# Refining an antibody against a putative transcriptional regulator

The antibody Fv studied here covers a mostly helical surface of a putative transcriptional regulator, where charged side chains lie alongside leucine, isoleucine and valine. Every structure and change in binding below comes from computation, not laboratory measurement.

Target: MGSYFVYDQIKKEELIRSLTDQLTVLRTKAEVSQEQLALVIGISRQTYSTIETKKKQMSWQIYMALILYFNSNEKTKKLLHTIVEVPDGIKD

Starting antibody: VH: EVQLVESGGGVVQPGGSLRLSCVASGFTVSDARMNWVRQAPGKGLEWVAFVRYDVSQKYYAESVRGRFTISRDDSKNTVFLQMDSLRPEDTAIYYCAKLEIGLPGDHIILAFEHWGQGTLVTVSS VL: QSALTQPASVSGSPGQSITISCTGTTSDVEYLDYLSWYQQHPGKAPKAIIFDVTQRLSGISNRFSGSKFGNTASLTISGLQAEDEADYYCAAVYNNYKTLFGGGTKVTVL

H: and L: mark the antibody's heavy and light chains, and target residues have no prefix. Numbering runs sequentially along each chain. Each candidate is made from, and compared with, the working design, meaning the best so far.

## H:D106Q

H:D106, in CDR-H3, only grazes K29. The H:D106Q variant brings no clear predicted gain or loss and is set aside. Glutamine brushes T28 and K29, while H:R52 gains contact with S18. The charge at this peripheral position probably matters little.

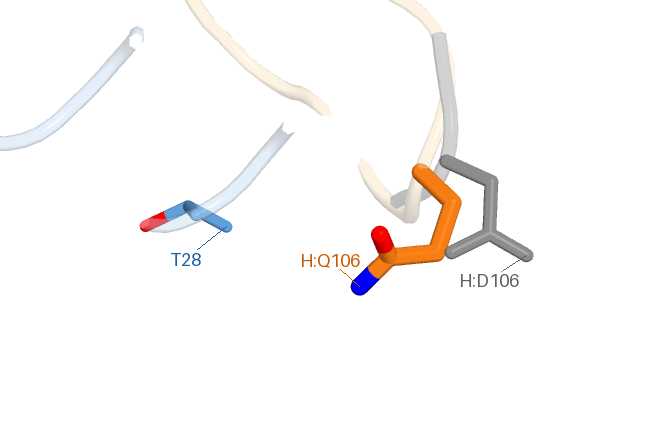
H:D106Q near T28, with the old side chain gray, the new one orange and the target blue. Dashes in these pictures mark polar contacts in a single prediction; some don't hold up in repeat predictions, and the text doesn't count them.

## H:L103R, H:D106S and H:L110G

Within CDR-H3, H:L103 rests against V25 and T28, H:D106 skims K29, and H:L110 covers I83. The predicted outcome is a greatly destabilized complex, so the candidate is dropped. No reliable pose emerges. Replacing leucines with a charged arginine and a bare glycine plausibly spoils nonpolar packing, though the individual effects cannot be separated.

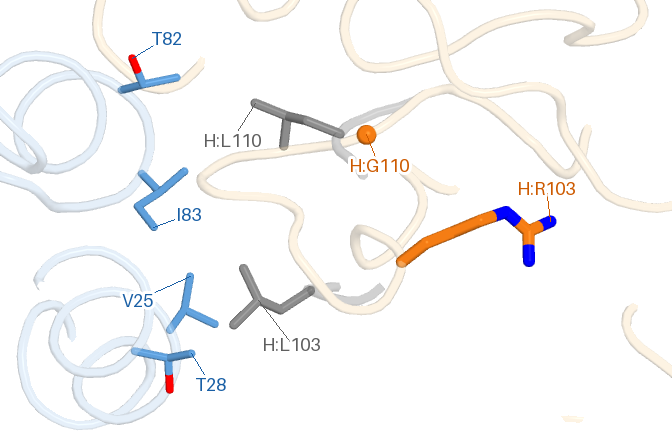
H:L103R and H:L110G, overlaid on the earlier pose with V25, T28, T82 and I83.

## H:I108Y

H:I108, in CDR-H3, makes a hydrophobic contact with L79. Relative to the working design, H:I108Y makes the antibody a far poorer predicted binder and is rejected. Its placement is too uncertain to assign contacts, but tyrosine may be too bulky or polar here.

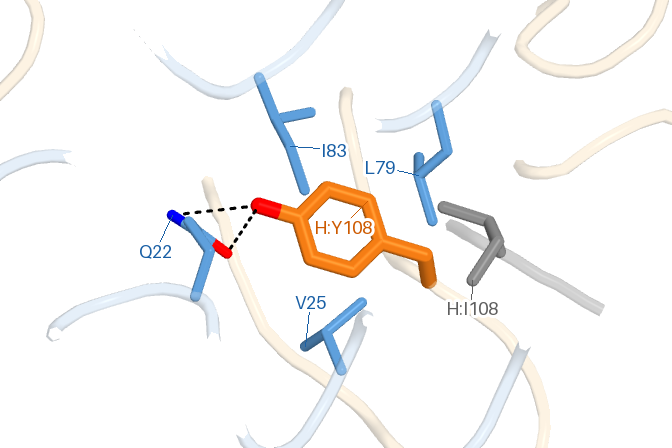
H:I108Y among Q22, V25, L79 and I83.

## H:L110Y

Tyrosine replaces the CDR-H3 leucine lying against I83. This variant is expected to associate far less readily than the working design, so leucine stays. There is no dependable pose to inspect. A rigid ring may not fit the space that leucine fills.

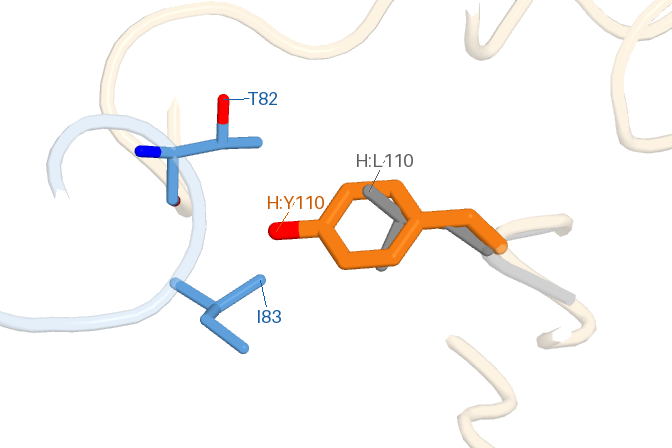
H:L110Y, overlaid on the earlier pose beside T82 and I83.

## H:R52H

H:R52, in CDR-H2, forms a salt bridge with D21. When H:R52H is modeled, the complex is destabilized, and arginine is retained. Histidine finds no lasting target contact, and L:N96 loses its packing against E85. Shorter and mostly neutral, histidine is probably a poor partner for this aspartate.

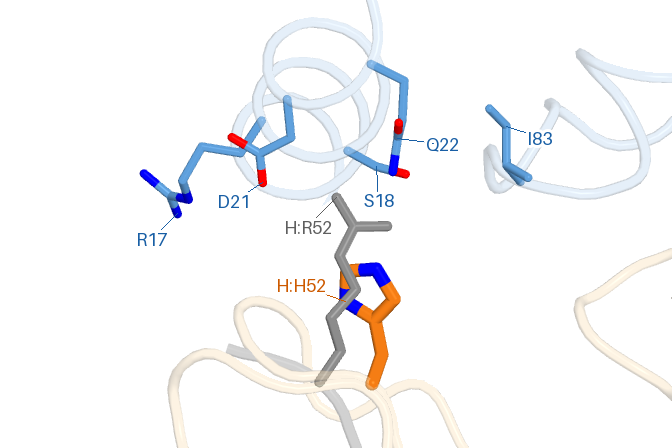
H:R52H with R17, S18, D21, Q22 and I83.

## L:Y97F

L:Y97, in CDR-L3, leans on I83 and hydrogen-bonds to Q22 and the I83 backbone, while its own backbone bonds to that of T82. The L:Y97F variant is a keeper: it is predicted to bind better and becomes the working design.

Phenylalanine preserves the bond to T82 and nestles against Q22 and I83. Elsewhere, H:I101 meets I83, H:Y59 hydrogen-bonds to E85, and the backbones of L:N95 and H81 pair. The hydroxyl's hydrogen bonds may not have repaid the cost of removing it from water.

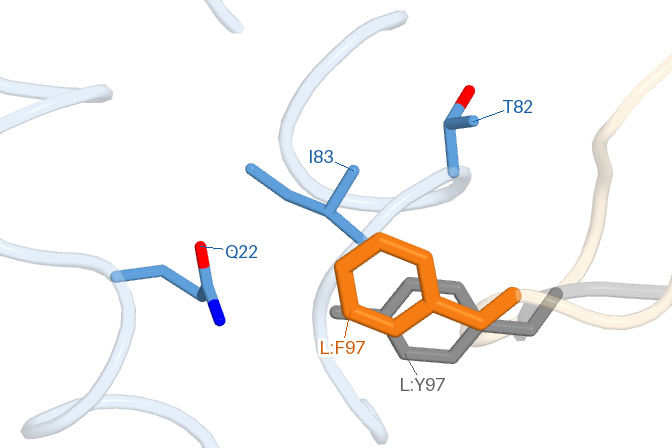
L:Y97F beside Q22, T82 and I83.

## L:V93P

L:V93, in CDR-L3, sits against T82. The computed outcome of L:V93P is a less stable complex, so valine stays. Proline still meets T82, H:Y53 gains a hydrogen bond to D21, and H:Q57 settles against E85. However, the H:R52–D21 salt bridge, H:Y59–E85 bond and L:Y34–T82 packing disappear. Proline's restricted backbone may shift the wider interface.

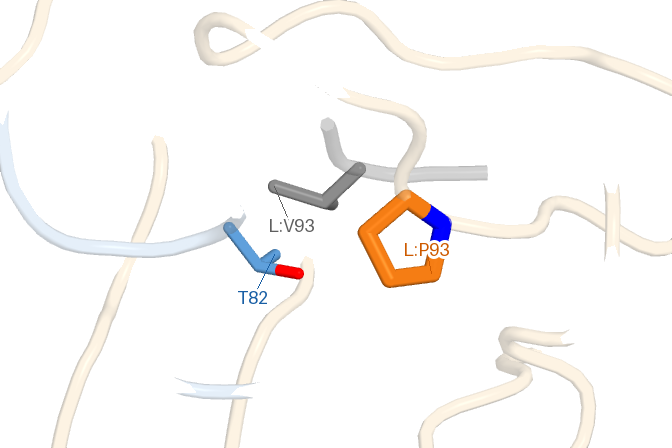
L:V93P next to T82.

## H:Y53F, H:Q57M and H:D106P

In CDR-H2, H:Y53 rests on D21 and H:Q57 now only brushes E14. In CDR-H3, H:D106 grazes K29. Relative to the working design, these mutations make a far poorer predicted binder and are discarded.

Phenylalanine has no stable contact, methionine lies against E85, and proline still skims K29. The H:Y59–E85 bond goes, as does the packing of L:D33 on K78 and L:Y34 on T82. Proline might distort its loop, but no single cause is isolated.

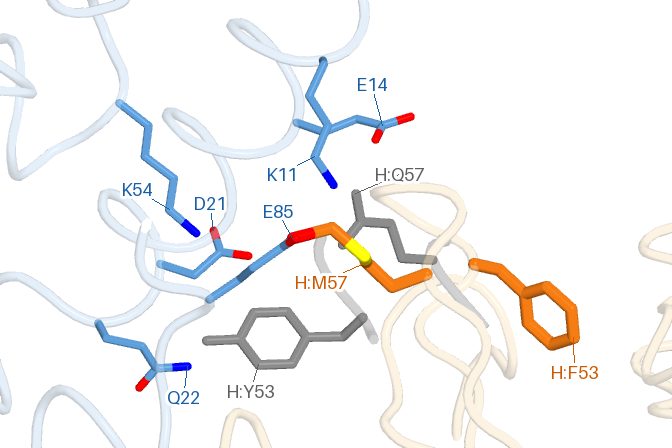
H:Q57M and H:Y53F with K11, E14, D21, Q22, K54 and E85.

## H:Y53F

Alone, this mutation removes the hydroxyl from the ring resting on D21. The variant is predicted to associate about as readily as the working design and is not adopted. The ring loses steady contact, while H:Q57 gains a hydrogen bond to E85. The previous setback therefore probably involves the other mutations or the combination.

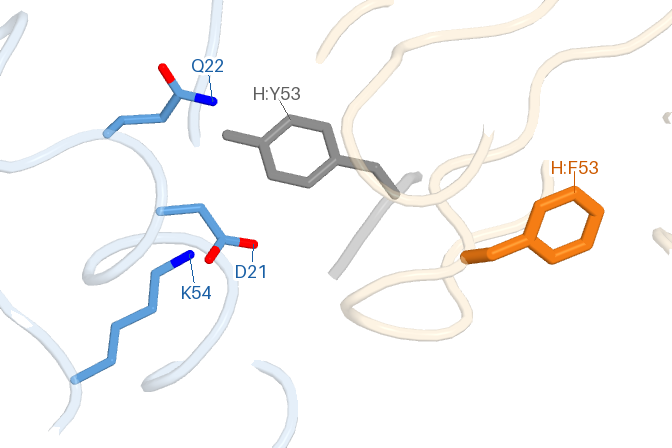
H:Y53F near D21, Q22 and K54.

## H:Y53F, H:D54N and L:V93S

H:Y53 contacts D21, its neighbor H:D54 now only skims R17, and L:V93 presses on T82. When the three mutations are modeled, the complex is strongly destabilized, and none is kept. Phenylalanine stays on D21, asparagine grazes R17, and serine scarcely reaches T82. Since H:Y53F alone is roughly neutral, suspicion falls on the lost charge, the lost valine packing or a combined effect.

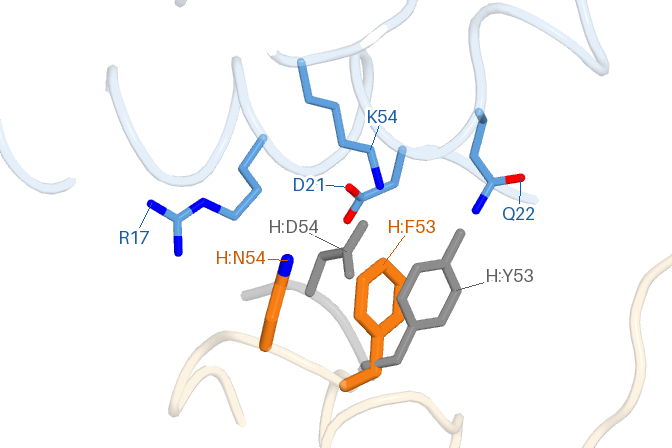
H:Y53F and H:D54N with R17, D21, Q22 and K54.

## H:D54E

This mutation lengthens the CDR-H2 acid that lightly touches R17. The H:D54E variant is predicted to bind better and becomes the working design.

Glutamate has no persistent target contact, so the benefit is presumably indirect. Neighboring H:Y53 now lies against R17 and hydrogen-bonds to its backbone and to D21. That may outweigh losing the H:Y59–E85 and L:N95–H81 bonds and the L:F97–Q22 packing.

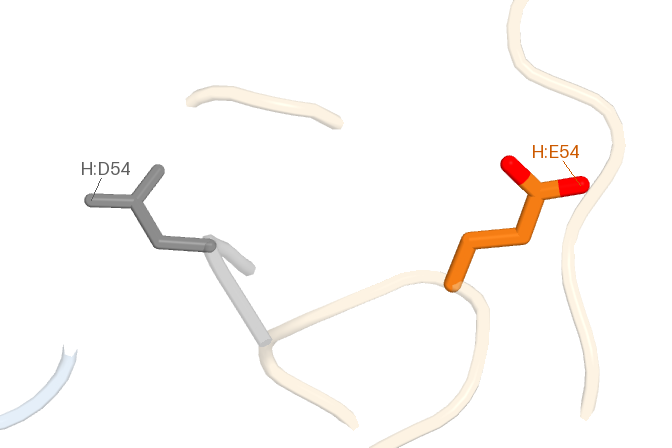
H:D54E, with the earlier antibody overlaid on the variant's pose and no target residue close enough to draw.

## H:S56F, H:L110P and L:Y94F

H:S56 in CDR-H2 contacts E14, H:L110 covers I83, and L:Y94 in CDR-L3 brushes T82. The predicted outcome is severe destabilization, so the candidate is dropped. No trustworthy pose results. Although blame cannot be apportioned, this is the third candidate lacking H:L110 to fare badly, which suggests that leucine fits I83 particularly well.

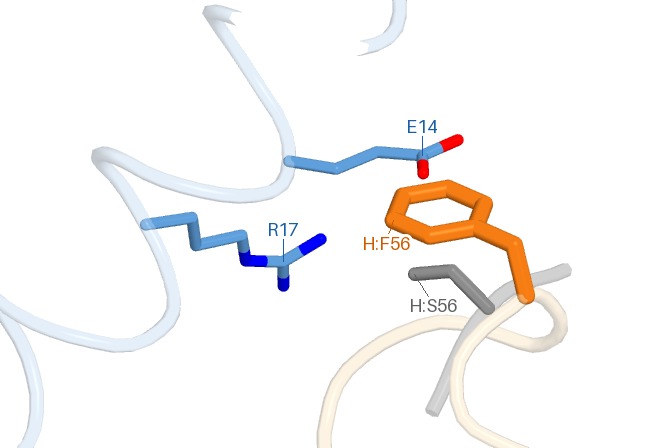
H:S56F, overlaid on the earlier pose beside E14 and R17.

## H:Q57M, L:E30D and L:N95E

H:Q57 currently hydrogen-bonds to E85, L:E30 in CDR-L1 has no regular target partner, and L:N95 in CDR-L3 skims H81 and T82. Relative to the working design, these mutations make a better predicted binder, and all three are carried forward.

Methionine settles on S18, while L:E95 still only brushes H81 and T82. L:D30 engages K78 through packing, a salt bridge and a hydrogen bond from its own backbone. The H:Y53–D21 and L:V93–T82 packing is lost, along with the bond from L:N96 to the E85 backbone. The shorter acid may suit K78 better, but the credit belongs to the set. H:Q57M also appeared in a rejected candidate, so a group's result need not describe each member.

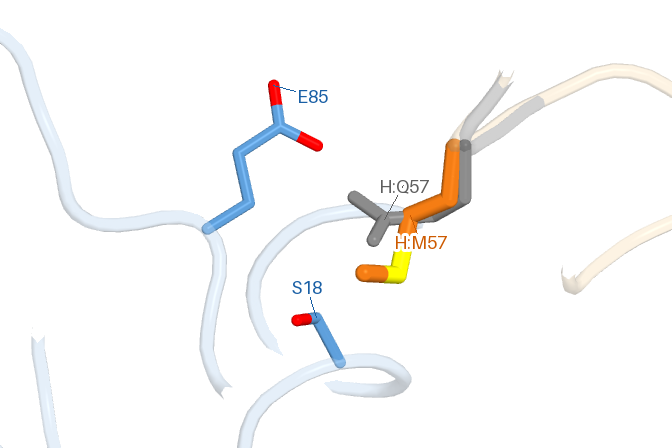
H:Q57M with S18 and E85.

## H:Y59R, H:I101R and L:Y94D

H:Y59 in CDR-H2 grazes E85, H:I101 in CDR-H3 rests against I83, and L:Y94 lightly touches T82. This variant is expected to associate far less readily than the working design and is rejected. Its pose is unresolved. Putting a charge against nonpolar I83 is one plausible cause, though the other mutations may contribute.

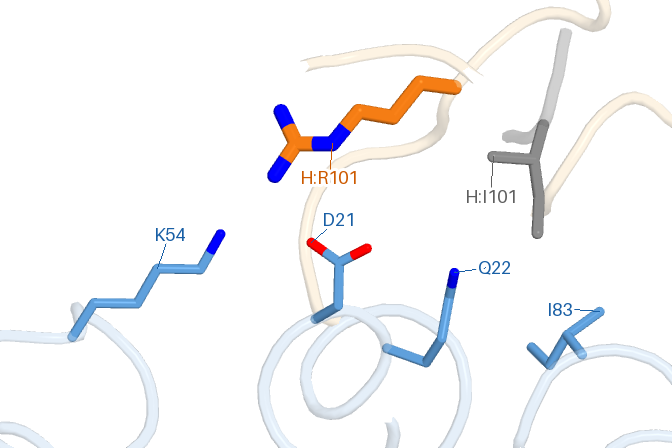
H:I101R, overlaid on the earlier pose with D21, Q22, K54 and I83.

## H:S56T

This mutation adds a methyl group to the CDR-H2 serine lying against E14. When H:S56T is modeled, the complex is destabilized, so serine stays. Threonine contacts K11 and E14 and hydrogen-bonds to E14. These added contacts do not explain the decline.

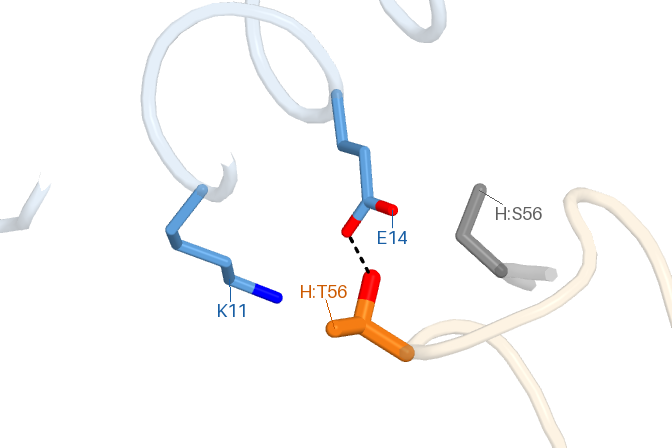
H:S56T beside K11 and E14.

## The final design

The best design combines H:D54E, H:Q57M, L:E30D, L:N95E and L:Y97F. It is predicted to bind far better than the starting antibody, with a confidently modeled interface.

Final antibody: VH: EVQLVESGGGVVQPGGSLRLSCVASGFTVSDARMNWVRQAPGKGLEWVAFVRYEVSMKYYAESVRGRFTISRDDSKNTVFLQMDSLRPEDTAIYYCAKLEIGLPGDHIILAFEHWGQGTLVTVSS VL: QSALTQPASVSGSPGQSITISCTGTTSDVDYLDYLSWYQQHPGKAPKAIIFDVTQRLSGISNRFSGSKFGNTASLTISGLQAEDEADYYCAAVYENFKTLFGGGTKVTVL

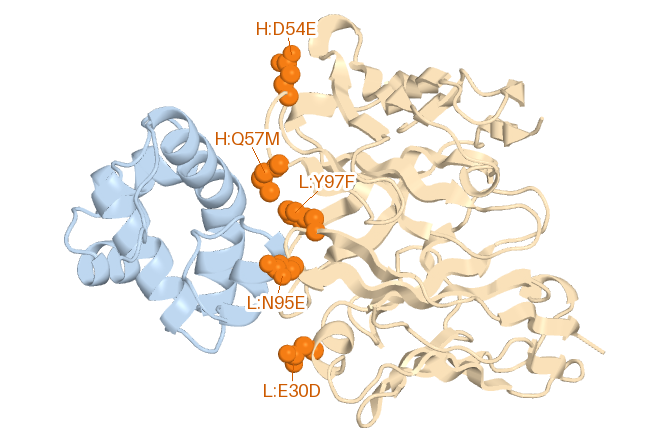
The final complex, with the target pale blue, the antibody pale orange and the mutated side chains as orange spheres.

## What this target wants from a binder

The predictions favor aliphatic side chains in CDR-H3: H:I101 and H:L110 on I83, H:I108 on L79, and H:L103 against T28 and K29. Aromatic rings extend this packing, with L:F97 preferred over tyrosine beside I83, and L:Y34 spanning K78, L79 and T82. The CDR-L3 backbone pairs with that of H81 and T82.

Around this core, they favor complementary charges: H:R33 and H:R52 for D21, and L:D30 and L:D33 for K78. In CDR-H2, the preferred arrangement has H:Y53 bonding to D21 and the R17 backbone, H:E54 alongside, small H:S56 against E14, and H:M57 on S18.

The predictions argue against tyrosine in place of H:I108 or H:L110, histidine for H:R52, threonine for H:S56 and proline for L:V93. They also disfavor arginine at the hydrophobic CDR-H3 contacts, although that evidence comes only from combined mutations.